# Reshaping a nanobody against phosphoenolpyruvate synthase regulatory protein

The target is phosphoenolpyruvate synthase regulatory protein from Gammaproteobacteria, possibly just one domain of it. The binding site spans several helices and neighboring loops and mixes hydrophobic and charged side chains. Every structure and binding effect described here is computed rather than measured.

Target sequence: MVSSCVDSGLSIILAESGGLMLDVFAPFIEPLERELAVNRHSRVGQAHGMVDFETYHRRINAMNFALTHDDGIAINYDDADVILVAVSRAGKTPTCIYLALHYGVRAANYPLTDEDLEQDRLPPRLRPYRKKLFGLTIDPDRLQQIRQERRPNSRYANLETCRREVAAAETMFRMERIPTLSTTHTSIEEISSKVLGTLGLQREMY

Starting nanobody sequence: QVQLQESGGGLVQPGGSLRLSCAASGTTYSNFLMGWYRQAPGKERELVASIMPGFPNLYAESVEGRFTISRDNVKNTLYLQMNSLKPEDTAMYYCRDILLDSWGQGTQVTVSS

Modelled complex:
């Protein structure tokens, strides 16, 4: 990968290697380490850690939520602040983790299956949560590049497959009036800001 | 491409211990956000534990205090130390590189008298 830092949203979508993943999350490492050190020292009688403890625990809880509600594994979304809906490799997981780490937002991730994409309607599991849904889409050629690096020469990475999946997902989002954003040229920071603004979610300070 | 291979499963009596290993090979190993998952027959797959640099390890409530996730960056190996095993821990256990969405094939753990 030779993407520049100027195209950080594209770097997140391309970041299937460990080095690129670390680049995306590097800004969070030092702030998190500082908060962990503050929490460790707060047990020695320092009084100024209560706000820090609440912020710390909110991010821990949000991270745990994102991990337990990733990849369609969860069976209910009652505690979600937002549910990101998209085809595989459209940027859902990195975005959920970013929202958790930076904003303390409980973000779930629902990958649309082939069965889901055969219909213009929301999957039944998501219908009770319509107000929490946010769709991510991506240029099919870009999706193909990402999938090709992941599983070379597979049907999953076939361009016609990518085009069909993206078109079906976009049709579903349009028909169901789900707020949607393309991840193709949008940084993870911008995606997260749009999600927060669209759904009226509170922001947590770092 | 990263390949993940679990080992260390088996049959154990209640109260026993097992140590699961997940060896990573290939050219793209993020070693950033790793997890152990399990799936009991007829149930959904669930997160058991996760590990990330600079962040506390996270555990499912059902295993907290009994299981410990760790890793050896020299060997590129993820571990799950499982103590005080209960019949409810019977499942197929999988390791996963979460950001790469790479799964191992799983190792069976059976806790039975």
């Amino acid at each position: 990968m030779v993407s520049s830092c100027v195209d950080s949203g594209l770097s997140i979508i391309l970041a299937e290697s460990g080095g690129l993943m670390l680049d995306v999350f590097a800004p969070f490492i030092e702030p998190l380490e500082r908060e962990l050190a503050v929490n460790r020292h707060s047990r020695v009688g320092q009084a100024h850690g209560m706000v820090d403890f609440e912020t710390y625990h909110r991010r821990i809880n949000a991270m745990n939520f994102a991990l337990t509600h990733d990849d369609g594994i969860a069976i209910n979304y009652d505690d979600a602040d937002v549910i990101l809906v998209a085809v595989s490799r459209a940027g859902k997981t990195p975005t959920c983790i970013y929202l958790a780490l930076h904003y303390g937002v409980r973000a779930a991730n629902y990958p649309l299956t082939d069965e889901d994409l055969e219909q213009d309607r929301l999957p039944p599991r998501l219908r009770p949560y319509r107000k929490k849904l946010f769709g991510l889409t991506i240029d099919p050629d870009r999706l193909q590049q990402i999938r090709q690096e992941r599983r070379p020469n597979s049907r999953y990475a076939n361009l016609e497959t990518c085009r069909r999946e993206v078109a079906a997902a976009e049709t579903m989002f349009r028909m169901e009036r789900i707020p949607t954003l393309s991840t193709t040229h949008t940084s993870i920071e911008e995606i997260s800001s749009k999600v927060l603004g669209t759904l009226g979610l509170q922001r947590e300070m770092y | 491409q990263v390949q993940l291979q679990e080992s260390g499963g088996g049959l154990v009596q209640p109260g026993g211990s097992l140590r699961l290993s997940c060896a990573a090979s290939g050219t793209t190993y993020s070693n950033f956000l790793m997890g152990w998952y399990r799936q009991a027959p007829g149930k959904e797959r669930e997160l058991v534990a996760s590990i990330m640099p600079g962040f506390p390890n996270l555990y499912a409530e059902s295993v907290e205090g009994r299981f410990t996730i760790s890793r050896d960056n020299v060997k590129n190996t993820l571990y799950l130390q499982m103590n005080s095993l209960k019949p409810e821990d019977t499942a197929m256990y999988y390791c996963r590189d979460i950001l790469l969405d790479s799964w191992g094939q799983g190792t069976q753990v059976t806790v039975s008298s």

Residues are numbered sequentially along each chain, with no antibody numbering scheme. Each trial makes replacements in the binder and is compared with the reference, the best design up to that point.

## L33R and P56T

Is the nanobody a worse binder after L33R and P56T?

Yes, it is predicted to bind far worse. In the reference, binder Leu33 in CDR1 rests on target Met63 and Ile97, while Pro56 in CDR2 meets target Leu36, Tyr56 and Ile60. The variant has no reliable modelled pose. Bringing a charge and a hydroxyl to these largely hydrophobic surfaces is plausibly costly.

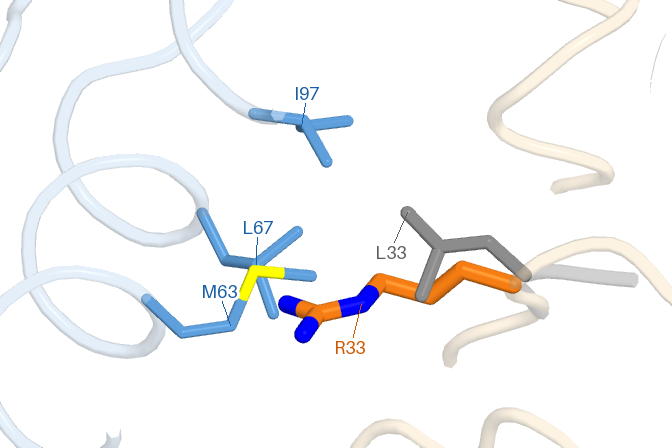
L33R near target Met63, Leu67 and Ile97, overlaid on the earlier pose, with the old side chain gray, the new one orange and target residues blue. Only one of the repeated predictions is pictured each time, with dashes for its possible hydrogen bonds; the description keeps to bonds found in a majority of the models.

## L33P and L58Q

Do L33P and L58Q leave the nanobody binding better or worse?

Far worse, by prediction. Binder Leu33 gives up its place on target Met63 and Ile97, and CDR2's Leu58 its place on Met63 and Asn64, with no trustworthy pose emerging. Proline may distort the backbone, and glutamine is a polar substitute for leucine, but their effects cannot be separated.

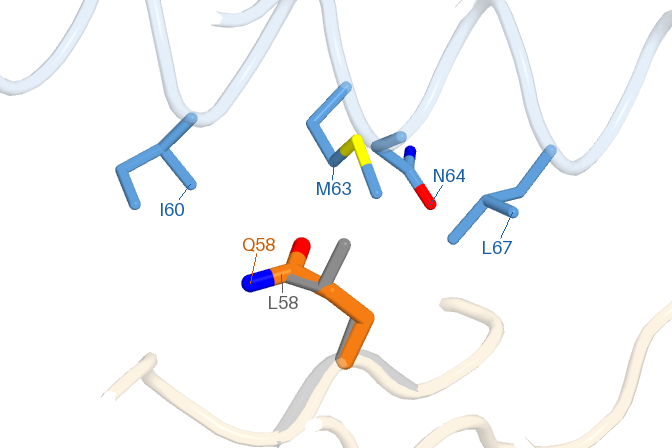
L58Q overlaid on the earlier pose, with target Ile60, Met63, Asn64 and Leu67.

## P53S and L100D

Would skipping P53S and L100D mean missing a better binder?

Yes, the pair is predicted to bind better. In CDR3, binder Leu100 lies against target Glu16, its backbone hydrogen-bonding to Arg89 and Arg150. Asp100 trades these contacts for a salt bridge with Arg150, and neighboring Leu99 gains contact with target Pro94. CDR2 position 53 only grazes target Ile29 as either proline or serine.

An acid beside target arginines is the likelier explanation, though serine may contribute. Both replacements enter the reference.

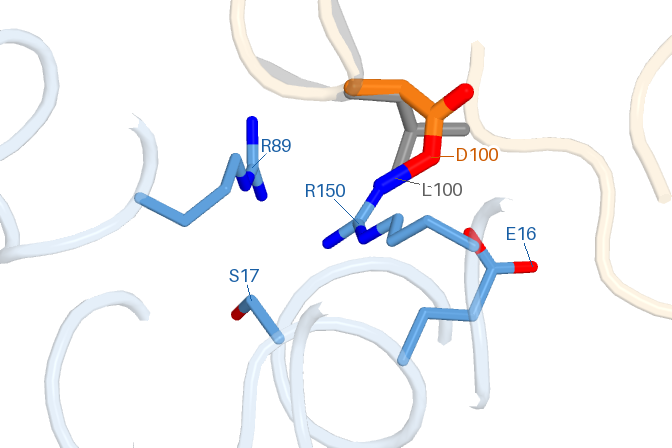
L100D with target Glu16, Ser17, Arg89 and Arg150.

## T28I and D101R

Is the variant with T28I and D101R going to bind worse?

No, it is expected to bind better. Binder Asp101 in CDR3 sits near the like charge of target Asp71, whereas Arg101 forms a salt bridge with it and a hydrogen bond to Ser88. In CDR1, Thr28 brushes target Glu16, and Ile28 makes no lasting contact. Turning repulsion into attraction probably drives the gain.

The pose also shifts. Binder Tyr37 hydrogen-bonds to the backbone of target Leu67, Trp103 meets Ile73, and Leu58 exchanges Asn64 for Ile60. Both replacements are carried forward, so the reference now includes P53S, L100D, T28I and D101R.

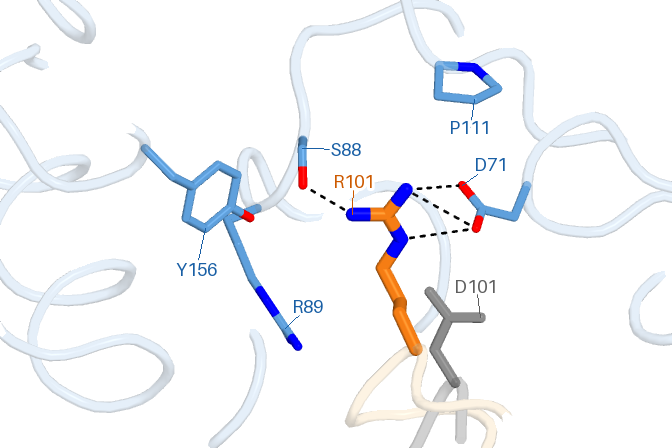
D101R with target Asp71, Ser88, Arg89, Pro111 and Tyr156.

## Y29D and D100R

Do Y29D and D100R enhance affinity, reduce it or leave it alone?

They reduce the predicted affinity. Binder Tyr29 in CDR1 lies against target Arg34, Glu149 and Arg150, where Asp29 finds no stable contact. In the reference, binder Asp100 bridges to both Arg89 and Arg150; Arg100 has only a backbone hydrogen bond to Arg150. The pose moves, and binder Leu99 loses its backbone bond to Arg89. Losing either the ring or the salt bridges could explain the decline.

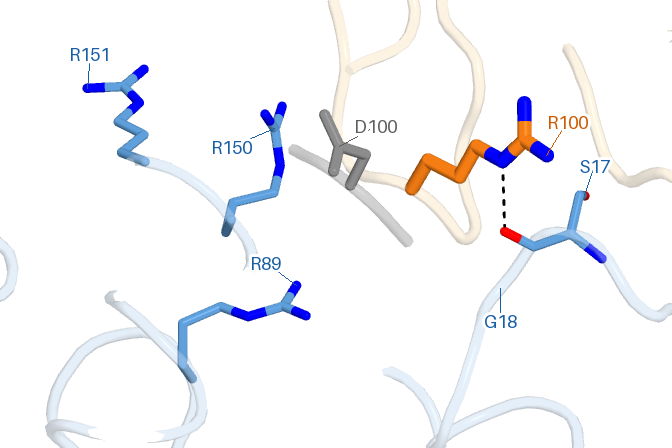
D100R with target Ser17, Gly18, Arg89, Arg150 and Arg151.

## Y29R and L58Y

Are Y29R and L58Y worth making?

Probably not, since binding is predicted to fall sharply. Of Tyr29's target partners, binder Arg29 keeps only Arg150, now setting positive charge beside positive charge. Binder Tyr58 meets target Asn64 and Thr68 in a shifted pose, where leucine covers Ile60 and Met63. Repulsion and poorer hydrophobic packing may both matter.

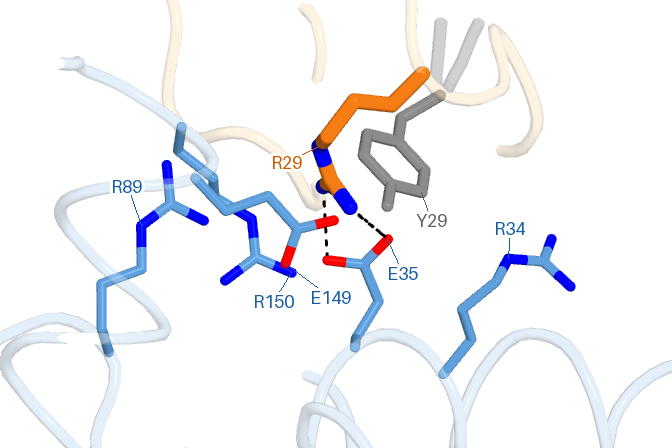
Y29R with target Arg34, Glu35, Arg89, Glu149 and Arg150.

## N31I and D100R

Does the nanobody bind worse than the reference after N31I and D100R?

Yes, its computed binding is weaker. CDR1 position 31 has no consistent target contact before or after. Binder Arg100 keeps the backbone bond to target Arg89 and adds a hydrogen bond to Glu16's backbone, but Asp100's salt bridges disappear. Binder Leu99 again loses its bond to Arg89 as the pose shifts. The new hydrogen bond seems a poor exchange for complementary charge.

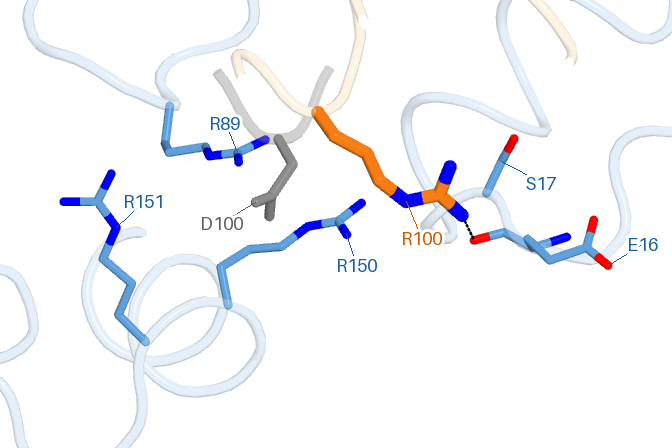
D100R with target Glu16, Ser17, Arg89, Arg150 and Arg151.

## N57T and R101D

Which way do N57T and R101D move binding?

The prediction is for weaker binding. CDR2 position 57 has no steady partner as asparagine or threonine. Binder Asp101 gives up arginine's bonds to target Asp71 and Ser88 and restores the like-charge pairing with Asp71. It gains a salt bridge to Arg89 and a backbone bond to Arg150, but in the altered pose binder Arg96 also loses Asp71. This suggests that satisfying Asp71 matters more than giving Arg89 another acid.

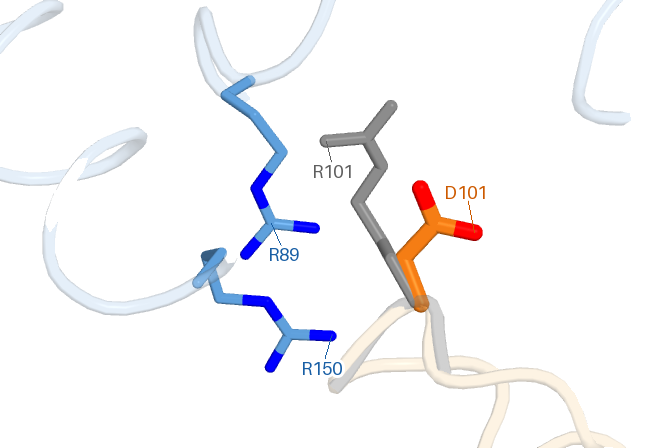
R101D with target Arg89 and Arg150, the old binder overlaid on the new pose.

## N57D and D100L

Would leaving out N57D and D100L forfeit a better binder?

No, binding is predicted to decline. Binder position 57 still makes no regular contact. Leu100 retains the backbone bond to target Arg89 but cannot form aspartate's salt bridges to Arg89 and Arg150. The pose shifts, and binder Leu99 loses its bond to Arg89. Since even a neutral side chain accompanies a decline, the acid itself appears valuable.

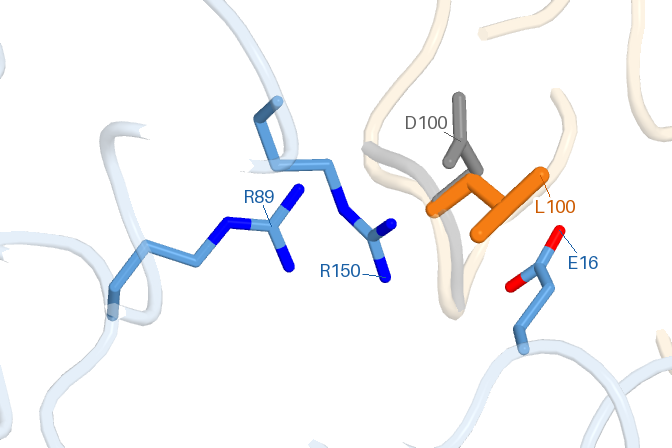
D100L with target Glu16, Arg89 and Arg150, the old binder overlaid on the new pose.

## F32H and G54D

Will F32H and G54D weaken binding?

Yes, and greatly, according to the prediction. Binder Phe32 in CDR1 covers target Phe28 and Pro31, while His32 merely skims Ile13. In CDR2, Gly54 just reaches target Phe28, and Asp54 presses against Ile29. In the changed pose, binder Leu33 loses Leu67, and Met52 loses Met63 and Leu101. More polar side chains seem to unsettle this hydrophobic patch.

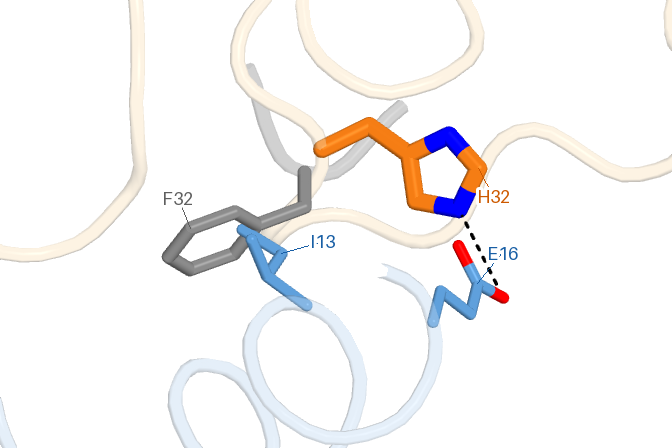
F32H with target Ile13 and Glu16, the old binder overlaid on the new pose.

## Y29I and S50N

Is the effect of Y29I and S50N enhancing, neutral or detrimental?

It is modelled as detrimental. Binder Ile29 holds none of tyrosine's contacts with target Arg34, Glu149 and Arg150. In CDR2, Asn50 rests against target Leu67, which serine hardly reaches, but the binder shifts: Leu33 loses Met63 and Leu67, and Phe55 loses Ile60. Hydrophobicity alone appears not to replace tyrosine's ring, and asparagine may crowd Leu33.

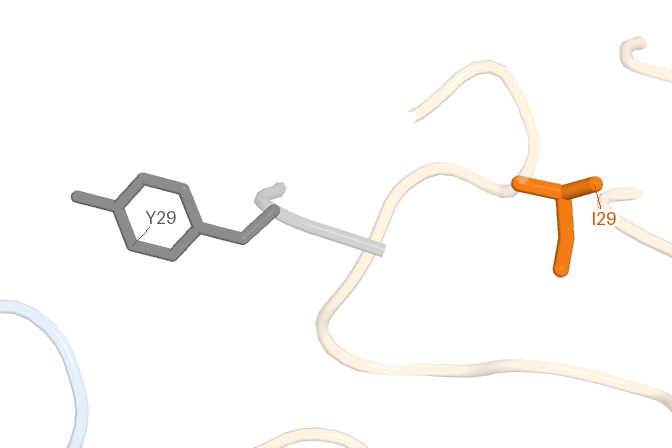
Y29I with the old binder overlaid on the new pose and no target residue near enough to draw.

## F32T and L33M

Would F32T and L33M pay off?

Probably not, as a drop in binding is expected. Binder Thr32 loses phenylalanine's hold on target Phe28 and Pro31. Met33 keeps leucine's contacts with Leu67 and Ile97 but misses Met63, and binder Met52 loses Leu101. Methionine seems to preserve part of leucine's role, while threonine is probably too small to stand in for the ring.

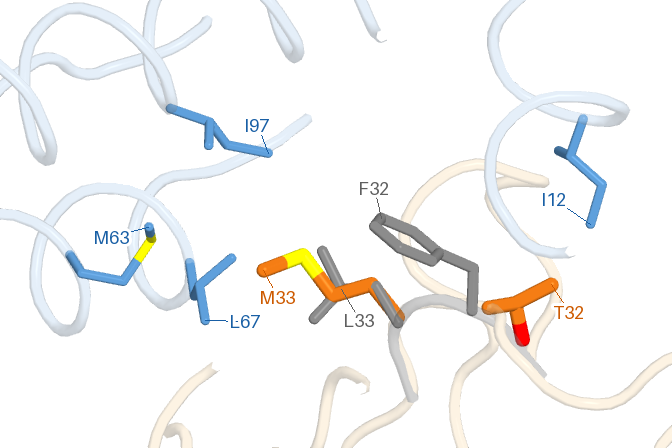
L33M and F32T with target Ile12, Met63, Leu67 and Ile97, the old binder overlaid on the new pose.

## L33P and N57V

Is the binder worse than the reference after L33P and N57V?

Yes, far worse in the prediction, with no dependable pose. Binder Leu33 nestles among target Met63, Leu67 and Ile97 in the reference, whereas Asn57 has no steady contact to lose. Proline, shorter and lacking a backbone NH, is the stronger suspect, although valine could affect the shape of CDR2.

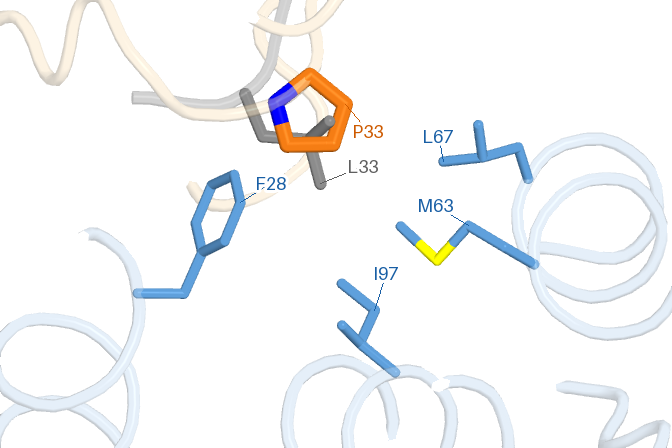
L33P with target Phe28, Met63, Leu67 and Ile97.

## I98R and L99N

Do I98R and L99N improve binding or worsen it?

They worsen predicted binding greatly. In CDR3, binder Ile98 leans on target Leu67, and Leu99 lies against Glu35 while its backbone bonds to Arg89. The variant cannot be placed with confidence. These nonpolar side chains may both cover the target and position the neighboring charged residues.

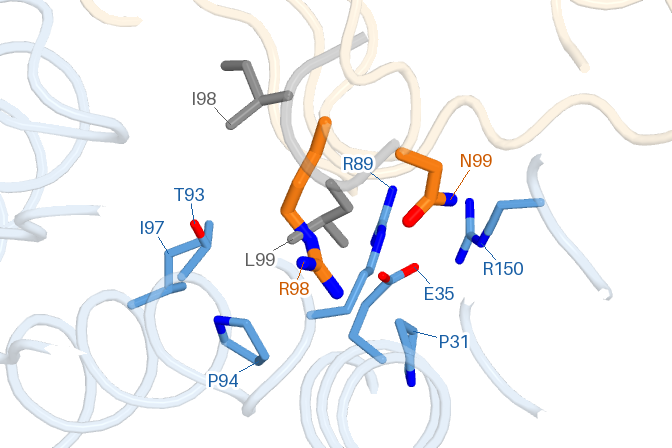
L99N and I98R overlaid on the earlier pose, with target Pro31, Glu35, Arg89, Thr93, Pro94, Ile97 and Arg150.

## L33Y and D100R

Would dropping L33Y and D100R mean overlooking a better binder?

No, predicted binding falls steeply, and no convincing pose remains. Tyrosine may be too bulky for binder Leu33's place among target Met63, Leu67 and Ile97, while Arg100 removes the acid that pairs with Arg89 and Arg150. The earlier D100R variants retain a pose, hinting that Tyr33 adds to the damage.

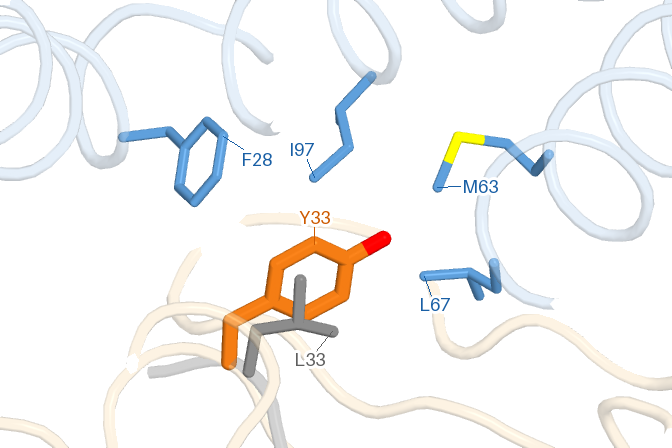
L33Y with target Phe28, Met63, Leu67 and Ile97.

## F55W and R101D

Is the variant with F55W and R101D going to lose affinity?

Yes, a large loss is predicted. Binder Phe55 in CDR2 touches target Phe28, Ile60, Met63 and Leu101; Trp55 keeps only Ile60 and Leu101. Asp101 gives up arginine's bonds to Asp71 and Ser88 and faces Asp71 with like charge. The pose moves, and binder Arg96 loses Asp71 too. The drop exceeds that of the other R101D variant, suggesting that the larger ring fits poorly.

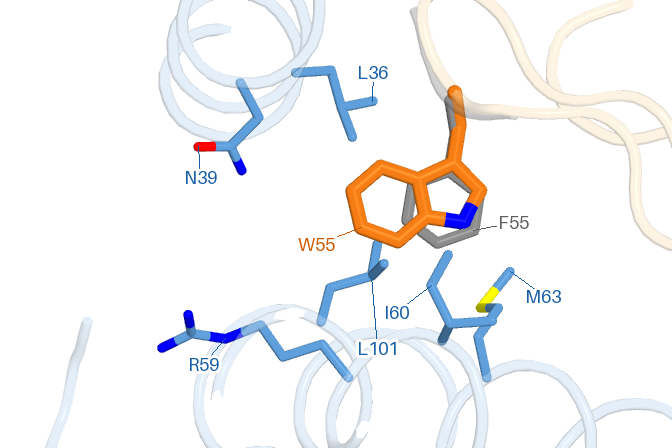
F55W with target Leu36, Asn39, Arg59, Ile60, Met63 and Leu101, the old binder overlaid on the new pose.

## M52A and R96Y

Do M52A and R96Y help, hurt or make no difference?

They hurt predicted binding badly, leaving no credible pose. Binder Met52 in CDR2 reaches target Phe28, Met63 and Leu101, a span alanine is unlikely to cover. Arg96 in CDR3 forms salt bridges with target Asp70 and Asp71, which neutral tyrosine cannot do. Either loss could be responsible.

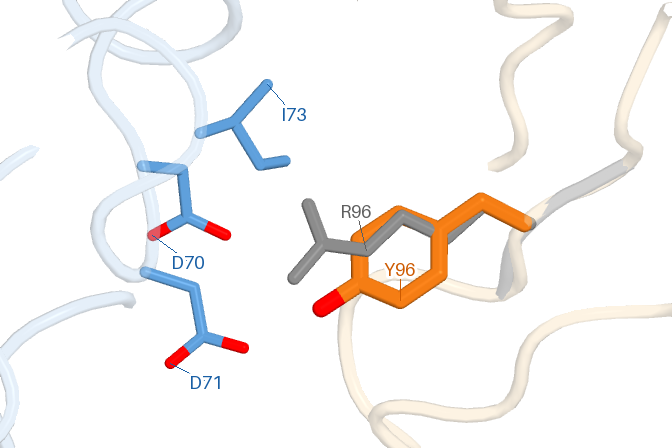
R96Y overlaid on the earlier pose, with target Asp70, Asp71 and Ile73.

## What the target wants

The best design overall carries T28I, P53S, L100D and D101R. It is predicted to bind far better than the starting nanobody, with a confidently modelled interface.

Final nanobody sequence: QVQLQESGGGLVQPGGSLRLSCAASGTIYSNFLMGWYRQAPGKERELVASIMSGFPNLYAESVEGRFTISRDNVKNTLYLQMNSLKPEDTAMYYCRDILDRSWGQGTQVTVSS

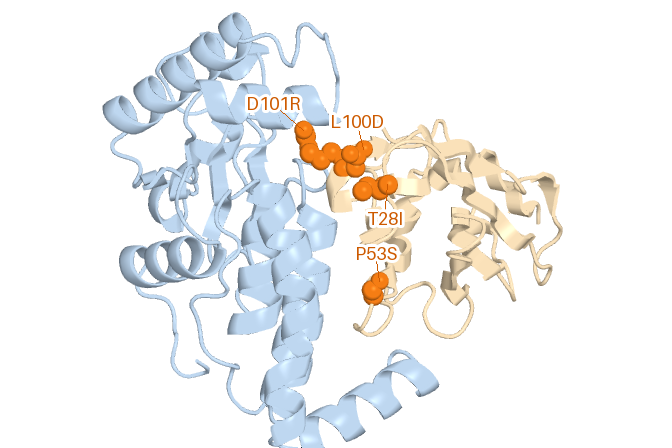
The whole final complex, with the target pale blue, the binder pale orange and side chains that differ from the start as orange spheres.

Because replacements come in pairs, individual preferences remain inferences. The predictions favor a close-fitting hydrophobic surface over target Phe28, Ile60, Met63, Leu67, Ile97 and Leu101, supplied by binder Phe32, Leu33, Met52, Phe55, Pro56, Leu58 and Ile98. At the edge, they favor binder Tyr29's ring against target Arg34, Glu149 and Arg150, and Leu99 against Glu35.

In CDR3, they favor matched charges: an acid at binder position 100 for target Arg89 and Arg150, and arginines at 96 and 101 for the acidic loop containing Asp70 and Asp71. Ile28 and Ser53 have no demonstrated benefit of their own.

The predictions argue against removing or reversing those charges, placing proline at position 33, or putting polar, undersized or oversized side chains into the hydrophobic patch.